Scientist: The target is an IclR-ED domain-containing protein from a Deltaproteobacteria bacterium: MALIDDPTVVASLLTQMEAQLPISAQVTPEVRHMLRARKVLIPAHRRVQIEHVMYAGDEGGIVCGLAFPGSSREAVVISLTHLRIAAAHPLANAIREYQRTRVHKLSQSR

The starting nanobody, numbered sequentially like the target: QVQLVETGGGSVQAGDSLTLSCAASERIVGTYLLGWYRQVPGKEREPVAALITIFGKTNYADSVEGRFTISRDNAKNTMYLRMSSLKPEDTAVYYCAAGRYDHYVSLYDYWGQGTQVTVSS

Computed backbone of the complex, before any changes:
């Protein structure tokens, strides 16, 4: 059975992301809507910090634990595929390639 | 569908300890988020403690850090909130919550009915 993610790519990307945590990211408008529907507070600046990363297997892919500014301790775990990383970030290209590949593979495995 | 039921609430004196239990109707091993919230009438529900299972991390509200401990027992499919050094301001309805991975996110989607904790001075 074919894997959704390439294990070598995942291992390399995780190592690089862990070395550069925290990583600033934006959620998409769709994700922002879903978070609000579940009463998850959105930061005033719309940016969140990725504080933790881990591989959750083919089902989950690379998942991110988010931190929000302030005293709130809302817990949110979200797929890397649903976060936007600034184009200037050193890992932007590697992350975008992972995201593109995983989304493509998921559409094939259905 | 996960159903959650809290038990262990009640009335106690300031300084006392109390442990809340939350039994789940389905296996919680595959959930990424377990947690406790509380609500005082007229205020928004606020987070108290979280166990972020996928990362092995616990988070606590500043007001309860050092006094409250979240834990779980996978064999009993139950999570707990151990509360010590209780204060009158801890008086609230306490809710357990769980979040399983759904497509691309884990959020607290499943909630119990709540259990009252009242702390008298």
């Amino acid at each position: 059975m074919a894997l959704i993610d390439d294990p070598t790519v995942v291992a390399s990307l995780l190592t690089q992301m862990e070395a550069q945590l925290p990583i600033s990211a934006q959620v998409t408008p769709e994700v922002r809507h879903m978070l609000r529907a579940r009463k998850v507070l959105i930061p005033a600046h719309r940016r969140v910090q990725i504080e933790h990363v881990m591989y959750a297997g083919d089902e989950g892919g690379i998942v991110c634990g988010l931190a929000f500014p302030g005293s709130s301790r809302e817990a949110v775990v979200i797929s890397l595929t649903h976060l936007r990383i600034a184009a200037a970030h050193p890992l932007a290209n590697a992350i975008r390639e992972y995201q593109r590949t995983r989304v493509h593979k998921l559409s094939q495995s259905r | 569908q996960v159903q959650l039921v809290e038990t262990g609430g009640g009335s106690v004196q300031a300084g006392d300890s109390l442990t809340l239990s939350c039994a789940a109707s389905e296996r919680i091993v595959g959930t990424y988020l377990l947690g406790w919230y509380r609500q005082v009438p007229g205020k928004e529900r606020e987070p108290v403690a979280a166990l972020i299972t996928i990362f092995g991390k616990t988070n606590y509200a500043d007001s309860v850090e050092g006094r409250f401990t979240i834990s779980r027992d996978n064999a009993k499919n139950t999570m707990y909130l151990r509360m010590s050094s209780l204060k009158p301001e801890d008086t609230a309805v306490y809710y357990c919550a769980a979040g399983r991975y759904d497509h691309y996110v884990s959020l607290y989607d499943y909630w119990g009915q709540g259990t009252q904790v009242t702390v008298s001075s």

All structures and mutation effects here are computed, not measured.

The first candidate carries V29S, I52S and Y101F. The binder's Val29 in CDR1 has no stable contact, Ile52 in CDR2 touches target Ala75, and Tyr101 in CDR3 meets target Val63 and hydrogen-bonds to the Gly60 backbone. Do these mutations improve predicted affinity?

Colleague: No, it drops sharply, and no reliable binding pose emerges. Both serines remove hydrophobic bulk and phenylalanine lacks the hydrogen-bonding hydroxyl, but their effects can't be separated here. The starting design remains the template we build on.

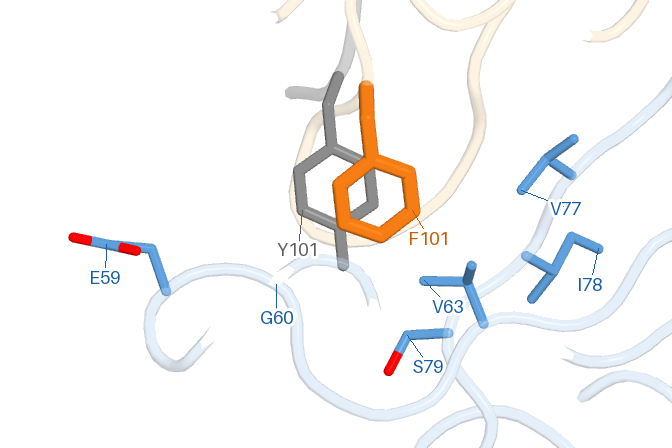
Y101F near target Gly60, Val63 and Val77, with the old side chain gray, the new one orange and target residues blue. In every panel, a dashed line is a polar contact in that particular model; a bond that most other predictions lack is treated as absent in the text.

Scientist: Ser106 in CDR3 makes a backbone hydrogen bond with Val77, on a target strand. Does S106D sacrifice predicted binding strength?

Colleague: Yes, heavily, and the binder can't be placed with confidence. Backbone pairing holds this position close to the target, where a charged group is probably costly to bury. The template stands.

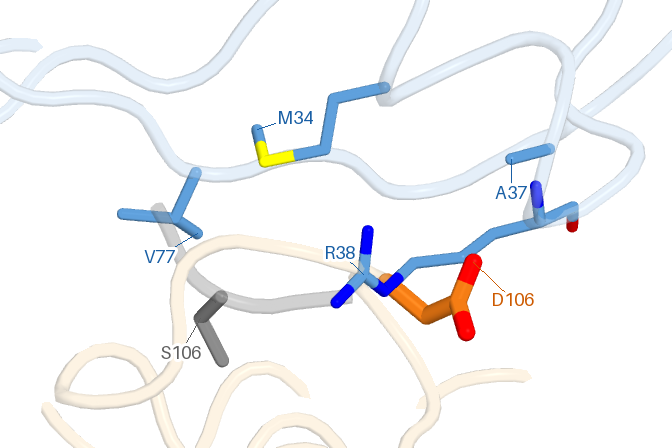
S106D overlaid on the template's pose, near target Met34, Arg38 and Val77.

Scientist: Take Y101W, Y104W and S106A together. Besides the contacts at 101 and 106, the binder's Tyr104 touches target Val31, Met34 and His82 and pairs with the Ser79 backbone. Tell me whether they affect modelled binding.

Colleague: They seem to: it improves, and this becomes the template. Trp101 loses the hydrogen bond but spreads over target Glu59, Gly60, Val63, Val77, Ile78 and Ser79. Trp104 adds target Leu35 and Ile78, and the backbone bonds at 104 and 106 survive. Larger rings plausibly cover more hydrophobic surface, though no single mutation can take the credit.

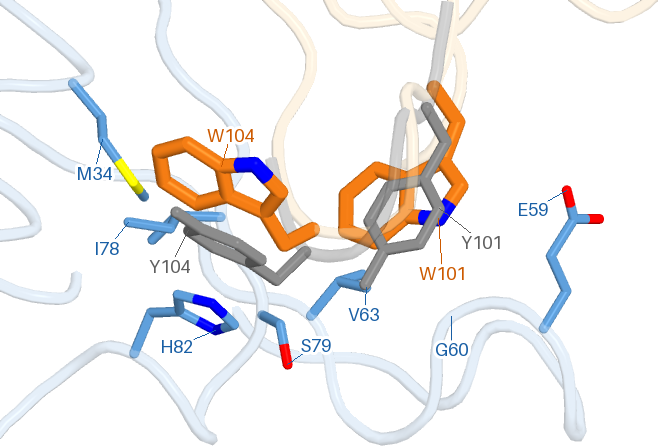
Y101W and Y104W among target Met34, Gly60, Val63, Ile78, Ser79 and His82.

Scientist: What do W101F, W104Y and A106S, at those same positions, do to expected affinity?

Colleague: They reduce it, so the tryptophans and alanine stay. Phe101 reaches only target Gly60 and Val63, and Tyr104 lacks the contacts with Val31, Leu35 and Ile78, consistent with ring size mattering. This is simply the starting design plus Y101F, and it still docks, which casts suspicion on the first candidate's serines.

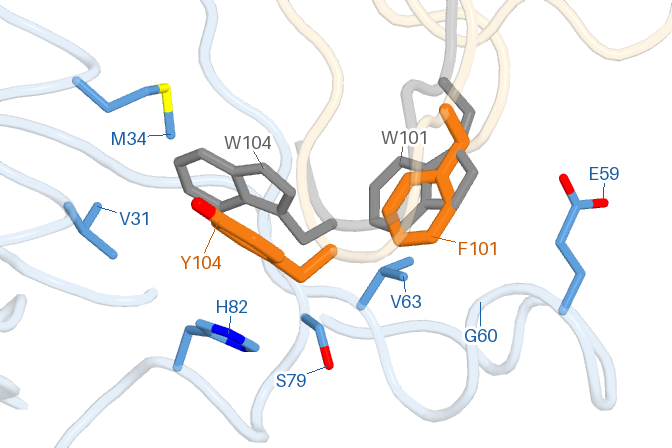
W101F and W104Y near target Val31, Met34, Gly60, Val63 and His82.

Scientist: Ile54 in CDR2 lies against target Met54 and Val77. Does I54L improve predicted affinity?

Colleague: No, it falls steeply, and the template keeps isoleucine. Leu54 holds no lasting contact, while the binder's Tyr32 loses target Val77 and Trp101 loses Gly60 and Ser79. Moving the side chain's branch point may disturb how the loops sit together in this template.

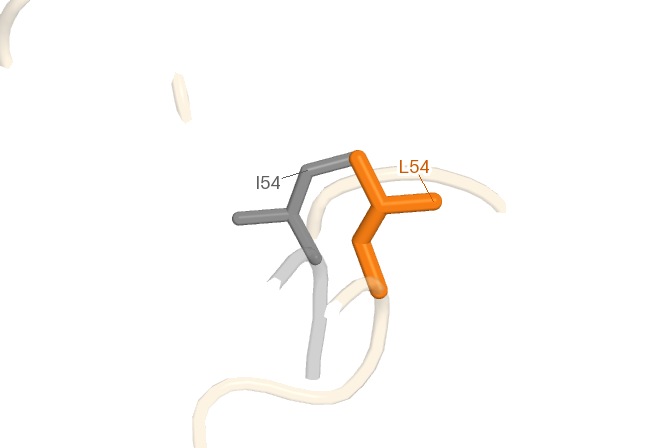
I54L with the earlier binder overlaid on the new pose, and no target residue near enough to draw.

Scientist: The binder's Ile52 touches only target Ala75. Does I52F cost any modelled strength?

Colleague: No, strength improves, and Phe52 joins the template. The ring keeps target Ala75 and adds His52, Gly65 and Val77. It probably fills space over the strands that isoleucine leaves open, since Gly65 has no side chain to obstruct it.

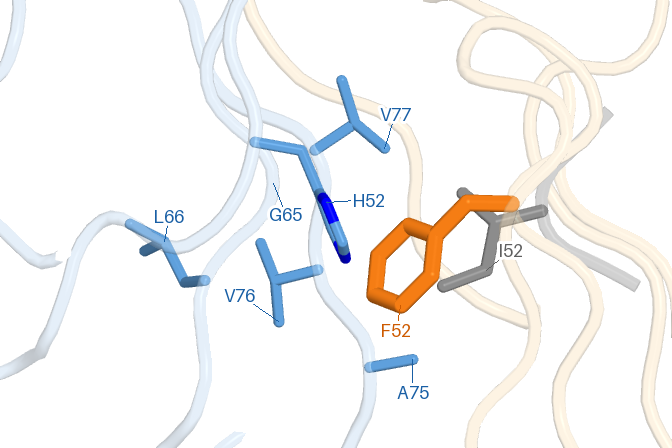
I52F beside target His52, Gly65, Ala75 and Val77.

Scientist: Phe55 in CDR2 covers target His52, Val53, Met54, Val63, Cys64, Gly65 and Val77. Tell me whether F55S affects predicted binding.

Colleague: It seems to: binding improves, so Ser55 enters the template. Serine touches only target Met54, but the binder's Phe52 now reaches Met54 too, and Tyr32 and Ile54 gain target Ala56. Ile54 loses target Val77, and both CDR3 tryptophans lose Ile78. Perhaps the rings at 52 and 55 crowd one patch, and removing one lets the loop settle.

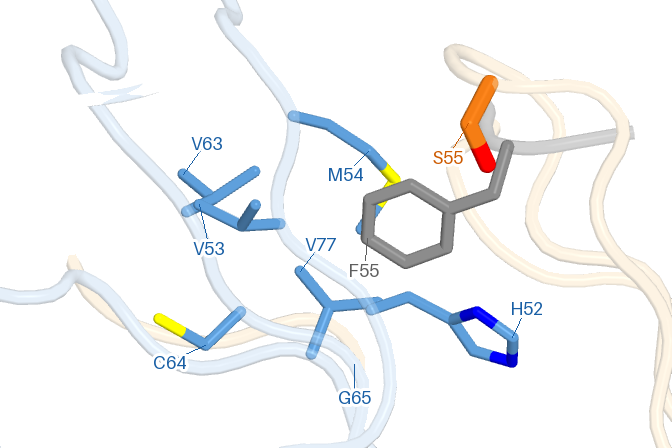
F55S near target His52, Met54, Val63, Gly65 and Val77.

Scientist: With the binder's Ser55 touching just target Met54, what does S55G do to expected affinity?

Colleague: It leaves it about the same. Glycine only grazes that methionine, suggesting that the serine side chain contributes little. The template keeps Ser55.

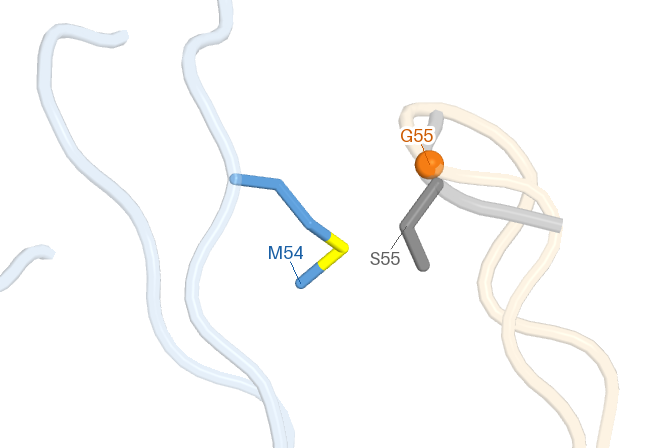
S55G beside target Met54.

Scientist: Thr58 in CDR2 only brushes target His52. Does T58Q improve predicted affinity?

Colleague: No, it holds steady, and the template is unchanged. The longer glutamine makes the same marginal contact, so this position probably has little to grip.

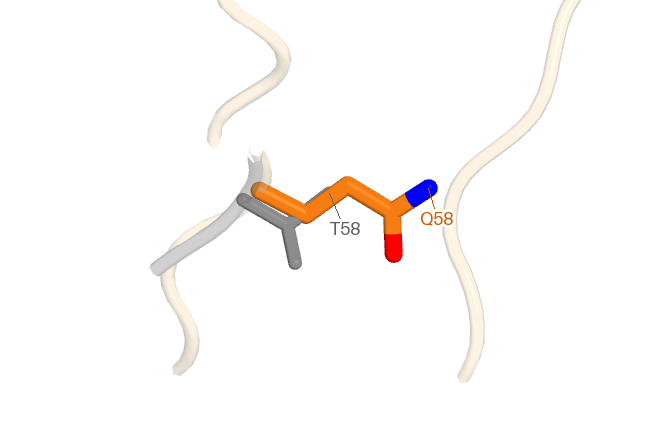
T58Q, with no target residue near enough to draw.

Scientist: Tyr32 in CDR1 rests on target Ala56 and Val77. Does Y32R sacrifice modelled strength?

Colleague: Yes, a great deal, with no dependable pose left. Arginine brings a charge to nonpolar partners, which likely suits them poorly. Tyr32 stays.

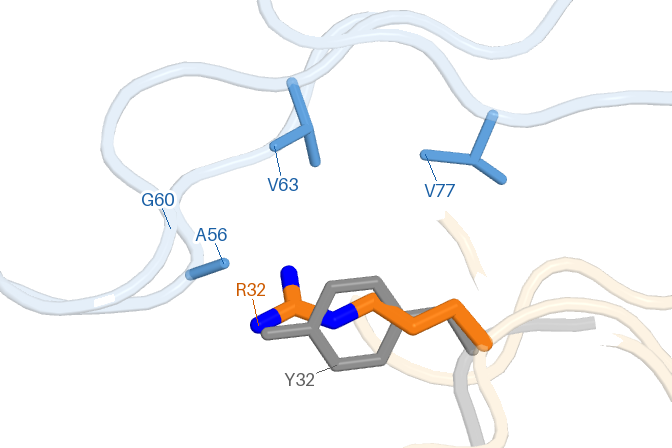
Y32R overlaid on the template's pose, near target Ala56, Val63 and Val77.

Scientist: Next come Y32W, N59D and L107I. Tyr32 has those same partners. Asn59 in CDR2 hydrogen-bonds to target Glu51 and His52 and touches Ala67 and Phe68, while Leu107 in CDR3 meets target Leu35, Arg38 and Val76. Tell me whether this affects predicted binding.

Colleague: It seems to: binding weakens greatly, so none is kept. The pose shifts. Trp32 has no stable contact, Asp59 touches only target Met54, and Ile107 loses target Val76. Aspartate may be repelled by target Glu51, and tryptophan may be too bulky at 32, but neither is tested alone.

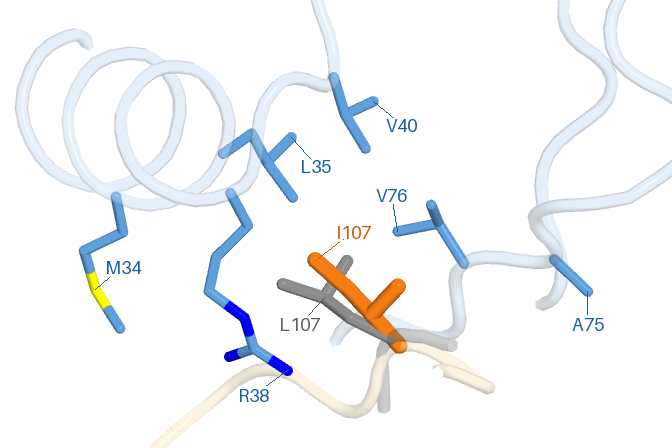
L107I near target Leu35, Arg38, Val40 and Val76.

Scientist: The binder's Ser55 touches target Met54, Lys57 in CDR2 touches target His52, and Leu107 sits as before. What do S55F, K57I and L107D do to expected affinity?

Colleague: They reduce it drastically, leaving no credible pose, and the template stands. Earlier designs dock with Phe55, so it is unlikely to be the whole cause. Aspartate beside the target's hydrophobic Leu35 and Val76 is a plausible culprit, though K57I could contribute.

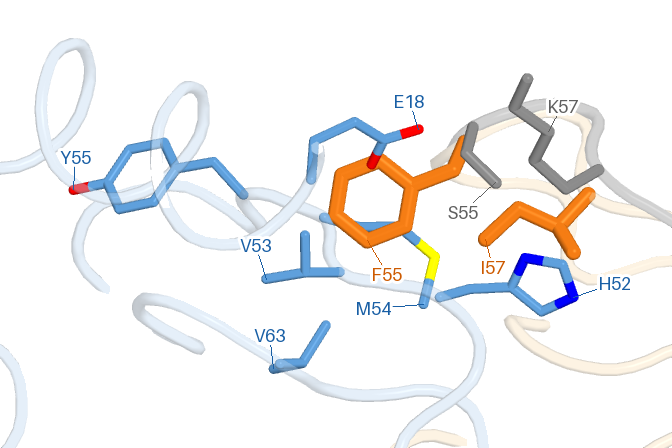
S55F and K57I overlaid on the template's pose, near target His52, Val53, Met54 and Val63.

Scientist: Val105 in CDR3 contacts Val31 on a target helix. Does V105A improve predicted affinity?

Colleague: No, it is essentially steady, and Val105 stays. Alanine touches target Ile78 instead, while the binder's Trp104 trades target Val31 for Leu35 and Ile78. The loop appears to resettle around the smaller residue.

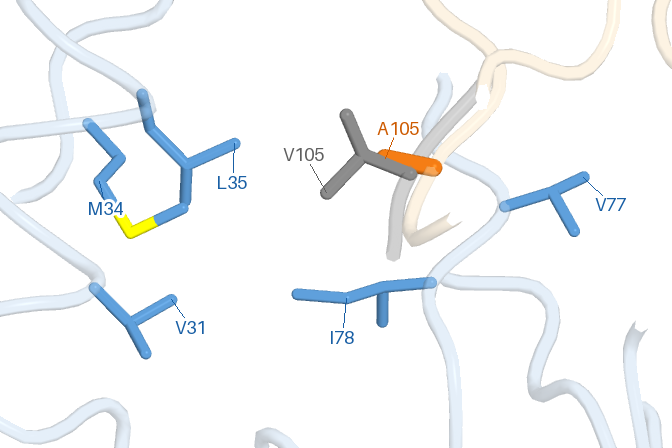
V105A among target Val31, Met34, Leu35 and Ile78.

Scientist: Leu33 in CDR1 sits against target Ala75 and Val76. Does L33F sacrifice modelled strength?

Colleague: Yes, severely, so Leu33 remains. The ring touches target Ala75 and Val77, but the binder's Tyr32 loses Val77, Asn59 loses its hydrogen bond to target Glu51, and Trp101 loses target Gly60. The extra bulk probably pushes other contacts apart.

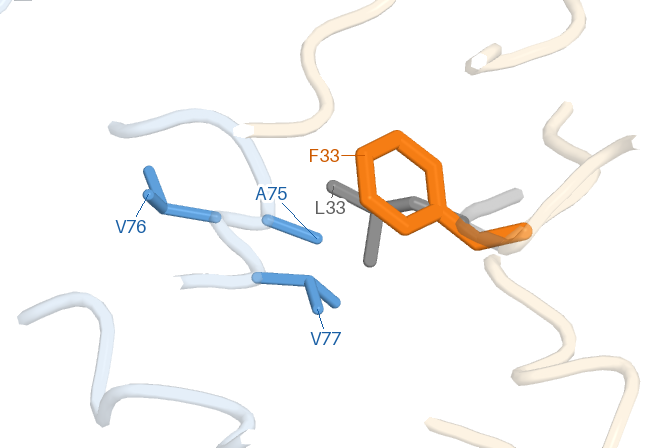
L33F beside target Ala75, Val76 and Val77.

Scientist: Consider L107I, Y108M and D109T in CDR3. Leu107 meets target Leu35, Arg38 and Val76, Tyr108 touches target Glu74 and Ala75, and Asp109 forms a salt bridge with Arg38. Tell me whether these affect predicted binding.

Colleague: They don't appear to, and the template is unchanged. Ile107 contacts target Arg38, Val40 and Val76, while Met108 and Thr109 hold no lasting contact. The salt bridge thus looks dispensable, perhaps because water competes for those charges. Tolerance of Ile107 also points toward Y32W or N59D in the earlier candidate containing it.

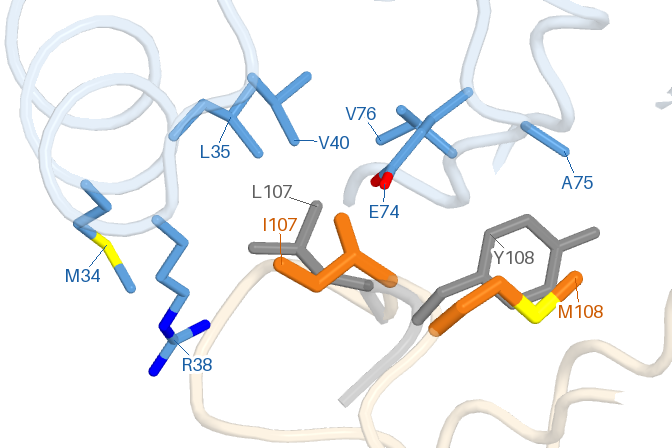
L107I and Y108M near target Arg38, Val40, Glu74, Ala75 and Val76.

Scientist: The binder's Ile54 now touches target Met54 and Ala56. What does I54L do to expected affinity in this template?

Colleague: It leaves it roughly unchanged, and Ile54 stays. Leucine keeps both partners, though the binder's Trp101 loses target Gly60. The same mutation is very damaging before I52F and F55S, so its effect seems to depend on the surrounding loop.

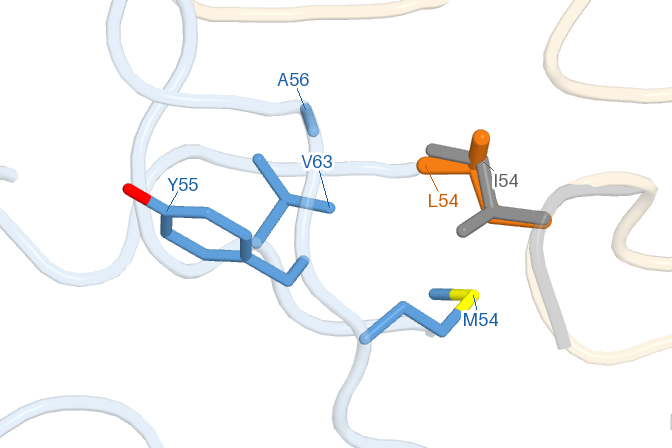
I54L near target Met54, Tyr55, Ala56 and Val63.

Scientist: The binder's Phe52 spans target His52, Met54, Gly65 and Val77. Does F52L improve predicted affinity?

Colleague: No, it drops sharply. Leucine loses target Gly65 and Val77, and the binder's Tyr32, Tyr37 and Asn59 lose their contacts with target Val77, Glu74 and Glu51, respectively. With Phe55 gone, the ring at 52 is probably needed to fill this patch, and the template keeps it.

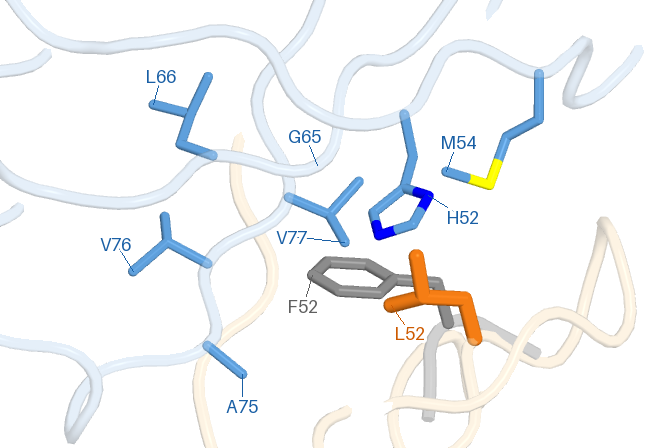
F52L among target His52, Met54, Gly65 and Val77.

Scientist: Which design comes out best overall?

Colleague: The template carrying I52F, F55S, Y101W, Y104W and S106A. It has a confidently modelled interface and is predicted to bind far better than the starting design: QVQLVETGGGSVQAGDSLTLSCAASERIVGTYLLGWYRQVPGKEREPVAALFTISGKTNYADSVEGRFTISRDNAKNTMYLRMSSLKPEDTAVYYCAAGRWDHWVALYDYWGQGTQVTVSS

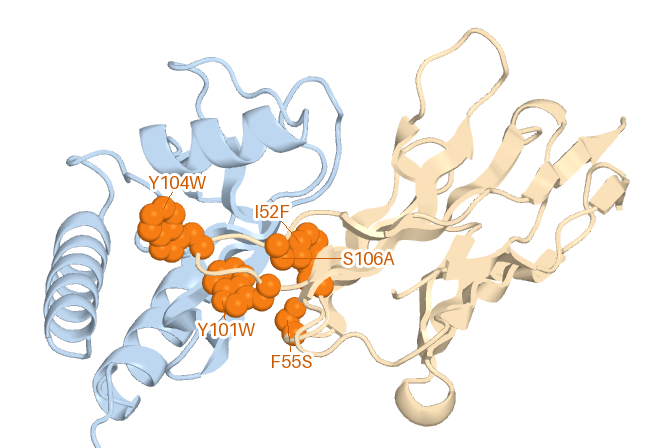
The final complex, with the target pale blue, the binder pale orange and side chains that differ from the start as orange spheres.

Scientist: What does this target want from a binder?

Colleague: The predictions favor well-fitted hydrophobic side chains around a backbone pairing between CDR3 and target Val77 and Ser79. They favor Trp101 over target Val63 and Val77, Trp104 against the helical Val31 and Met34, and a small, uncharged residue at 106, a combination whose benefit is only seen as a set. Binder position 107 suits leucine or isoleucine.

On the target's strands, they favor phenylalanine at binder position 52 with a small residue at 55, supported by Tyr32, Leu33 and Asn59. Isoleucine is the safer choice at 54, while 58, 105, 108 and 109 tolerate the changes tried.

They disfavor charge at 32 or 106, and possibly at 59 or 107, along with extra bulk at 33 and a smaller side chain at 52.